The binder covers a patch of arsenate reductase from Piscirickettsiaceae where an exposed strand lies beside short helices and the loops that join them. It is a nanobody, with residues numbered sequentially along the chain rather than by an antibody scheme. All structures and outcomes here are computed, with each gain or loss in binding reflecting how a model rates the interface, and nothing has been measured.

The target sequence: MTVRLYGLSNCDQVRKARKWLEAESIAFEFVDFRKPAFTPESVQNWLTQARRDQIVNPASKAWKHLSETEQSDLMASDDQTFGQTLHAQPTLIKRPVLETDHSLIFRFNAEAYTGAFAK

The starting nanobody: QVQLQESGGGLVQAGGSLRLSCAASGNIPPNYDMGWYRQAPGKEREFVAGIFPYRGTKYADSVKGRFTISRDNAKNTVYLQMNSLKPEDTAVYYCAVINLVDPEVVVFRRYWGQGTQVTVSS

Computed backbone of the complex, before any changes:
Amino acid sequence: MTVRLYGLSNCDQVRKARKWLEAESIAFEFVDFRKPAFTPESVQNWLTQARRDQIVNPASKAWKHLSETEQSDLMASDDQTFGQTLHAQPTLIKRPVLETDHSLIFRFNAEAYTGAFAK
Amino acid sequence: QVQLQESGGGLVQAGGSLRLSCAASGNIPPNYDMGWYRQAPGKEREFVAGIFPYRGTKYADSVKGRFTISRDNAKNTVYLQMNSLKPEDTAVYYCAVINLVDPEVVVFRRYWGQGTQVTVSS
């Protein structure tokens, strides 16, 4: 059905995910975080399933450069503000994001991807 | 496997009310999230309302104040009370269960019902 892979094309895990999908002959739309198809609403849709702490990458430089207060404010922000912030700084996001009708997966994992396309 | 059965759809005049039900059965994860989505012809499926055991409830902006989601844990059933219905609410309404399959990898699986048609005439 619909398969979207979100990320930045020069990220190692994103390259692995794209190669995996191509090797499995799975059609997908690549949604580049720097292009207009990625919107704050994309993030808000993920929030219907995932918590803020499951979306944000605590190892990212963008996260580590936030003060403790800024980190807390982001995690307490409403969905619209959270989406706008991550849209503006997408390196905060655990990458890639695989979204299908039945699955939402943060970061590449071959076993998880296999499960997402199993019957 | 999770099985979901929606009921309560139908035809109603604008300004009217409907109550949708979604009964869940099968191998249901503990503390699962449940939600309602809808799909109008030619549109993508969109979130309507969700009930989250530890995070409360959420509503799409288009339905806030008109729709109320509630849950009867004894019956494993979720309800969507839809008041002040408008023609733009016309859609197939789907119940969903969302399961966190692997917290370390962060893998979510979503299970869908078959849907129930809601038609709001002007």

At the start, the binder's CDR3 loop runs along the target's strand, pairing backbones with target His102, Leu104 and Phe106. CDR2 and part of the framework face the target's stretch from Leu47 to Arg52. Each variant changes the nanobody and is compared with the baseline, the best design so far.

What happens with Leu100Trp, in CDR3? The variant is expected to be a much weaker binder. The leucine only grazes target Gln54, and with tryptophan the model cannot place the nanobody reliably. Perhaps the large ring has no room here.

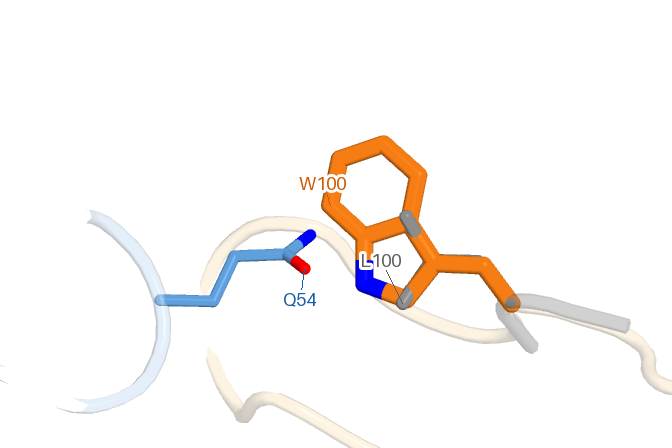
Leu100Trp near target Gln54, with the old side chain in gray, the new one in orange and target residues in blue. Each close-up shows one of several predicted models, with close polar atoms joined by dashes; a bond that most other predictions lack is treated as absent in the text.

How does Tyr54Asp, in CDR2, fare? It comes out ahead in the prediction and becomes the baseline. The tyrosine has no lasting contact with the target, whereas aspartate forms a salt bridge with target Arg51. That pairing probably outweighs the like-charge approach that now appears between binder Arg55 and the same arginine.

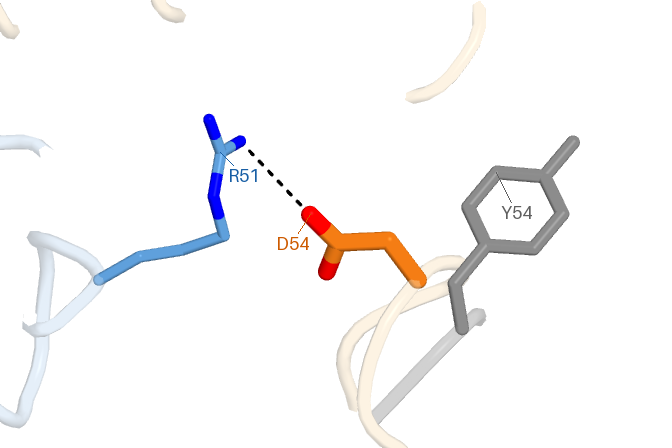
Tyr54Asp with target Arg51.

What if Phe52Tyr in CDR2 is combined with Val106Gly and Val107Glu in CDR3? The predicted effect is strongly negative. Binder position 52 stops packing against target Thr48 and only brushes Arg51, and the Asp54 salt bridge disappears. Gly106 keeps its backbone hydrogen bond to target Phe106 but gives up valine's packing on that residue and Gln54. Glu107 still lies against target Ile105 and also reaches Ala112. With the changes made together, none can be blamed alone.

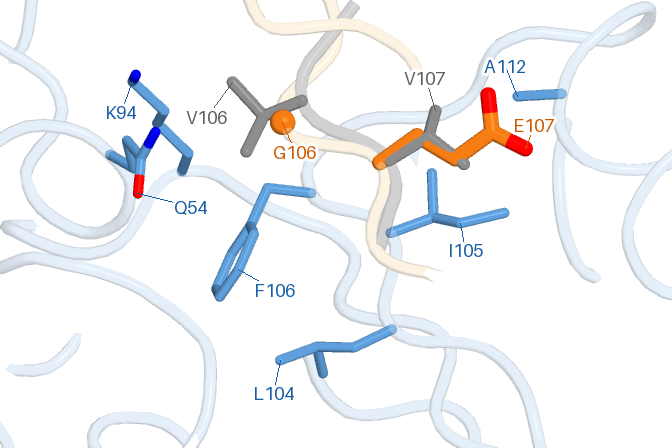
Val106Gly and Val107Glu among target Gln54, Leu104, Ile105, Phe106 and Ala112.

And Lys58Leu, in CDR2? This variant ranks worse. Although the lysine sits near the positive target Arg52, it makes a salt bridge with target Asp79 and a hydrogen bond to the backbone of Leu47. Leucine can do neither, and its packing on target Thr48 seems a poor exchange.

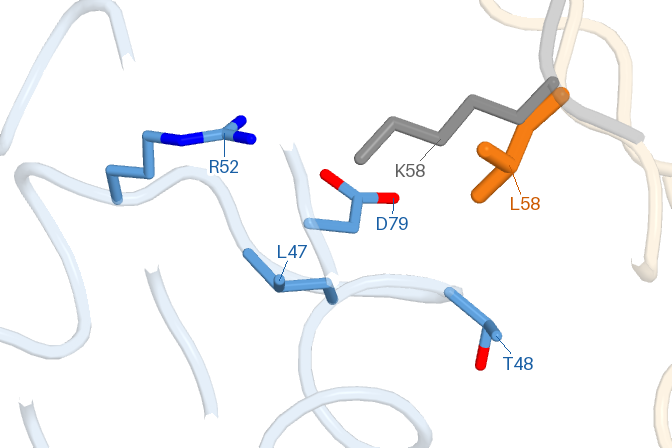
Lys58Leu with target Leu47, Thr48, Arg52 and Asp79.

Where does Arg109Tyr, in CDR3, leave the design? It falls far behind in the prediction. The arginine rests on target His102, while tyrosine lies against target Ser103, Gly115 and Ala116 and hydrogen-bonds to the backbone of Ala112. Neighboring binder Arg110 also loses a hydrogen bond from its backbone to His102. The hold on that histidine may be worth more than the new contacts.

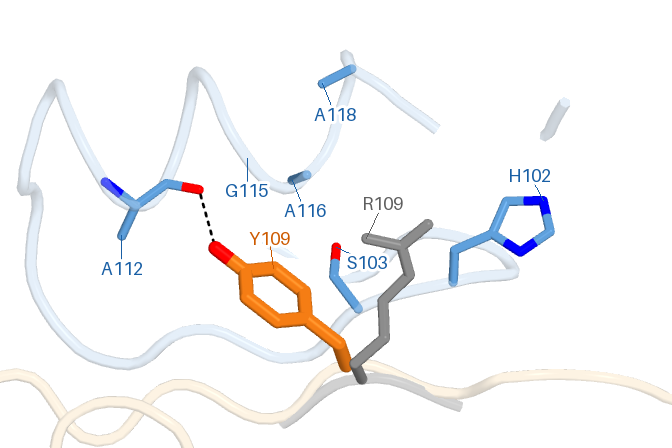
Arg109Tyr with target His102, Ser103, Ala112, Gly115 and Ala116.

What about Lys58Gly? A much weaker binder is expected, and the model finds no dependable arrangement for the complex. Glycine, like leucine, cannot pair with target Asp79, and it offers no side chain for packing either. Both results suggest that lysine's charge and reach matter here.

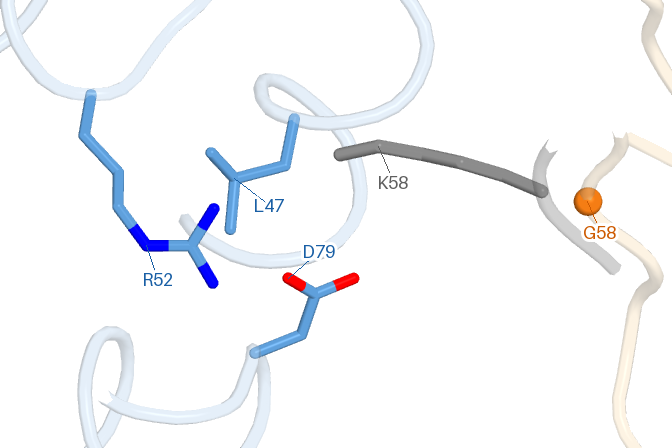
Lys58Gly near target Leu47, Arg52 and Asp79.

How does the model treat Arg55Lys, in CDR2? The predicted effect is negative. The arginine packs against target Arg51 and hydrogen-bonds to the backbone of Gln49, while lysine holds no stable contact, and the neighboring Asp54 salt bridge goes too. Arginines can stack their flat guanidinium groups despite sharing a charge, which may be what lysine cannot imitate.

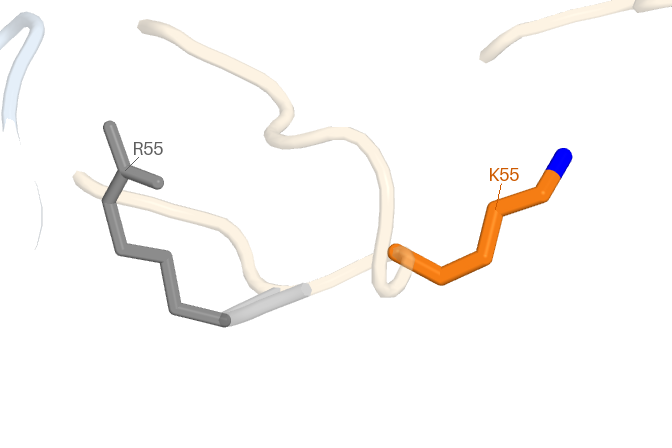
Arg55Lys, with the old binder laid onto the new pose and no target residue close enough to be drawn.

What comes of Val107Leu, Phe108Leu and Arg109Leu together in CDR3? The variant ranks far worse. Leu107 keeps contact with target Ile105 and adds Ala112. However, Leu108 misses target Gln54 and Phe106, which the ring reaches, and Leu109 leaves target His102 for Ser103. Either loss could contribute, and this variant cannot separate them.

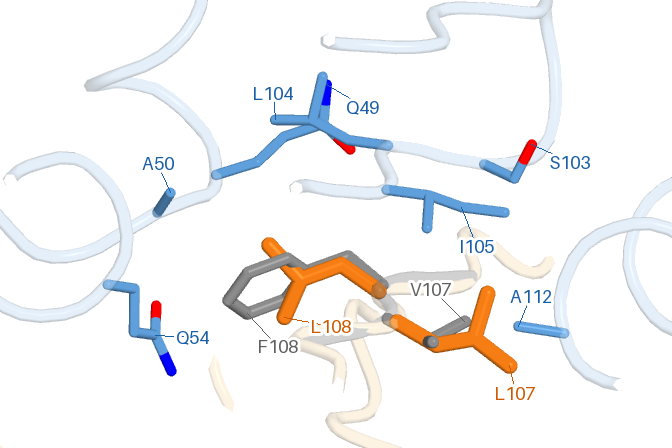
Phe108Leu and Val107Leu among target Gln49, Ala50, Gln54, Leu104, Ile105 and Ala112.

What does Ile98Leu, in CDR3, do? It comes out far behind in the prediction. Both side chains pack against target Gln49, so the direct contact explains little. Elsewhere, binder Arg110 gains a hydrogen bond to Gln49 but loses one to target His102, and framework Tyr37 loses its bond to target Thr48. Moving the side chain's branch point may shift the surrounding residues.

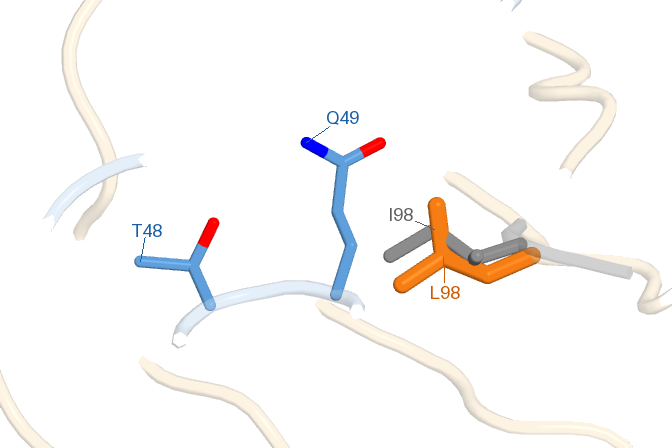
Ile98Leu with target Thr48 and Gln49.

Suppose Val105Ile is made along with Val106Gly and Val107Glu? The predicted effect is positive, and all three changes enter the baseline. Binder Ile105 keeps valine's contact with target Asn109, adds packing on Arg107 and forms a backbone hydrogen bond with target Phe106. Gly106 and Glu107 make the same contacts as they did alongside Phe52Tyr. Their effect therefore seems to depend on the accompanying change, though no variant isolates any one of these.

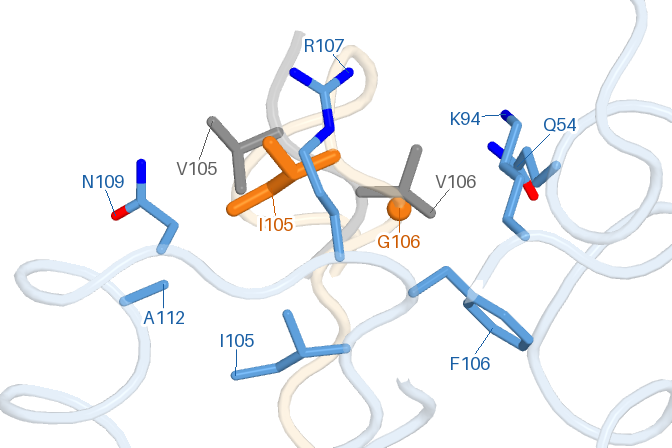
Val105Ile and Val106Gly with target Gln54, Ile105, Phe106, Arg107 and Asn109.

What follows from Ile105Pro on the binder? The variant is expected to bind far more weakly, with no trustworthy placement on the target. The isoleucine pairs its backbone with target Phe106 and packs on Arg107 and Asn109. Proline lacks an amide hydrogen and restricts the backbone, so it plausibly disrupts this end of the strand pairing.

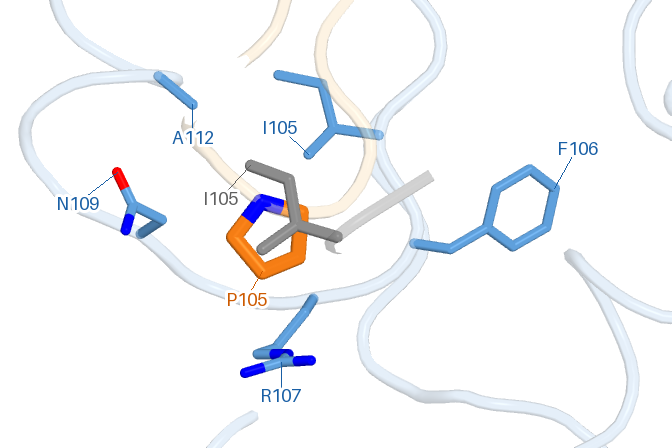
Ile105Pro laid onto the earlier design's pose, near target Ile105, Phe106, Arg107 and Asn109.

How does Phe108Leu do by itself? It ranks worse. Leucine retains the backbone bond to target Leu104 and the packing on Gln49, Ala50 and Leu104, but no longer reaches Gln54 or Phe106. This hollow between the target's helices and strand appears to need a full aromatic ring.

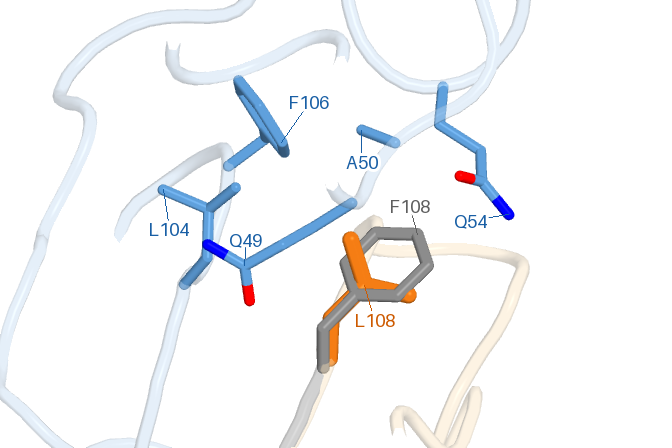
Phe108Leu among target Gln49, Ala50, Gln54, Leu104 and Phe106.

And Phe52Gln, back in CDR2? The prediction is essentially unchanged, and the baseline stays. In this baseline the phenylalanine only skims target Thr48, and glutamine makes no persistent contact. Binder Asp54 and Arg55 also lose their hold on target Arg51, and the contacts do not explain why that costs so little here.

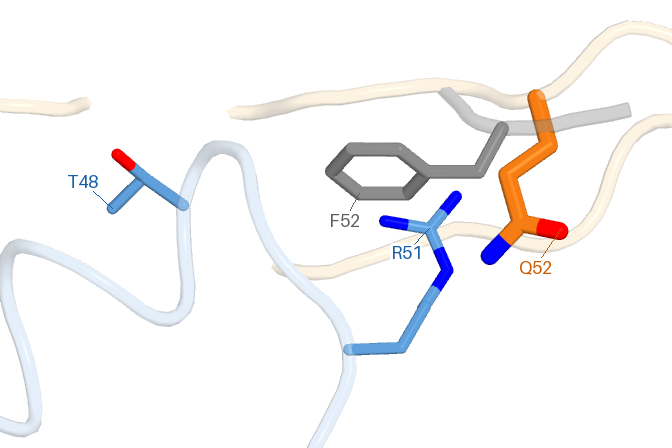
Phe52Gln near target Thr48 and Arg51.

What is the effect of Phe108Tyr? This variant is expected to be a stronger binder and becomes the baseline. Tyrosine keeps the ring's packing and the backbone bond to target Leu104, and adds a hydrogen bond to the backbone of target Arg51. Binder Leu100 also settles against target Gln54. The likely advantage is a hydroxyl that finds a partner while the ring still fills the hollow.

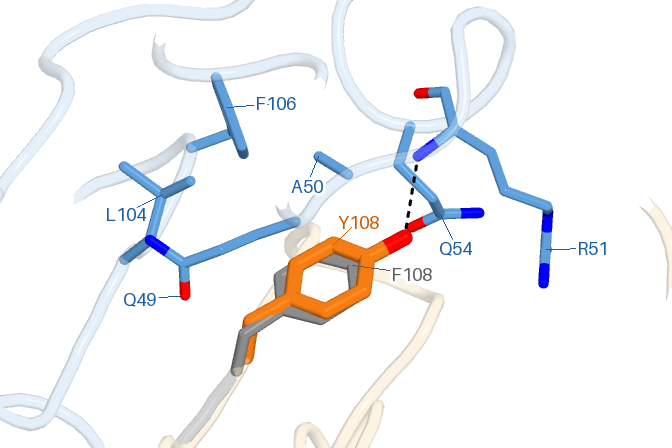
Phe108Tyr among target Gln49, Ala50, Arg51, Gln54, Leu104 and Phe106.

What happens when Arg55Glu reverses a charge in CDR2? The variant comes out behind in the prediction. Glutamate might seem a natural partner for target Arg51, yet it makes no sustained contact, and the arginine's packing is lost. Since lysine also ranks worse here, arginine's shape probably counts for more than the sign of the charge.

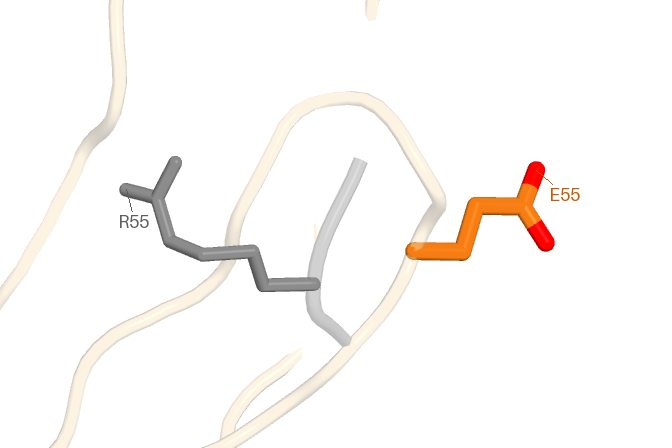
Arg55Glu, with the old binder laid onto the new pose and no target residue near enough to be drawn.

How does Ile98Leu fare on the present baseline? It ranks worse, a smaller setback than before. Leucine again packs on target Gln49 just as isoleucine does, so the contacts offer no explanation. The same direction in both settings suggests a preference for isoleucine's shape.

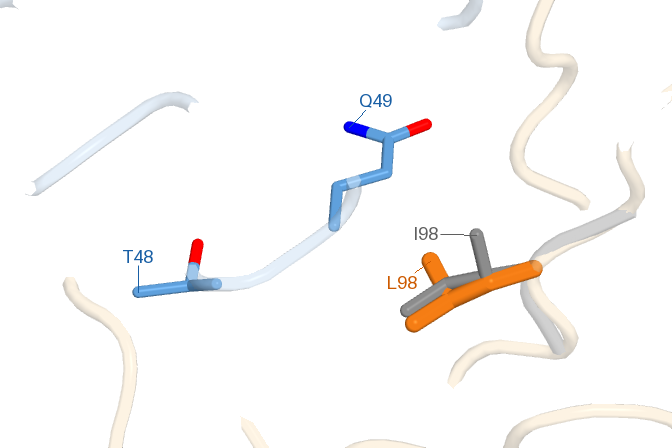
Ile98Leu beside target Thr48 and Gln49.

The best design overall carries Tyr54Asp, Val105Ile, Val106Gly, Val107Glu and Phe108Tyr. It ranks far better than the starting nanobody, and its interface is predicted with confidence.

The final sequence: QVQLQESGGGLVQAGGSLRLSCAASGNIPPNYDMGWYRQAPGKEREFVAGIFPDRGTKYADSVKGRFTISRDNAKNTVYLQMNSLKPEDTAVYYCAVINLVDPEIGEYRRYWGQGTQVTVSS

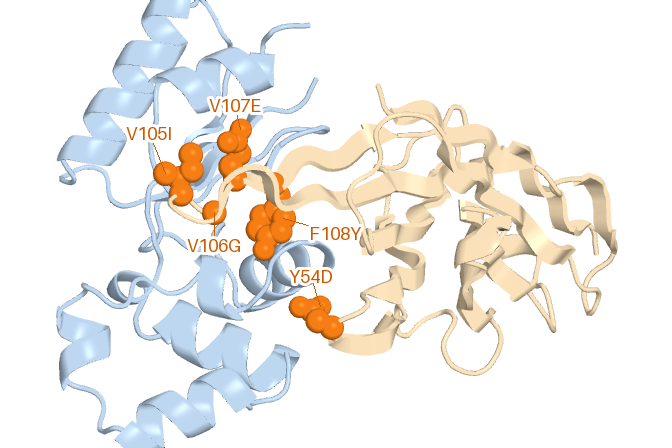
The whole final complex, with the target in pale blue, the binder in pale orange and side chains that differ from the start as orange spheres.

For this target, the predictions favor a CDR3 that pairs its backbone with target His102, Leu104 and Phe106. Binder position 108 needs an aromatic ring, preferably tyrosine, which can also bond to the backbone of target Arg51. Around it, they favor isoleucine at 98 against target Gln49, arginine at 109 against target His102, and Ile105, Gly106 and Glu107 as a set.

In CDR2, they favor lysine at 58 for target Asp79 and arginine at 55 against target Arg51. Aspartate is preferred to tyrosine at 54, although its salt bridge is not among the final model's contacts, and position 52 tolerates glutamine.

The predictions argue against proline in the paired backbone, tryptophan at binder position 100, leucine at 98 or 108, and tyrosine at 109. They also disfavor removing the charge at 58, or choosing a replacement for Arg55 on charge alone.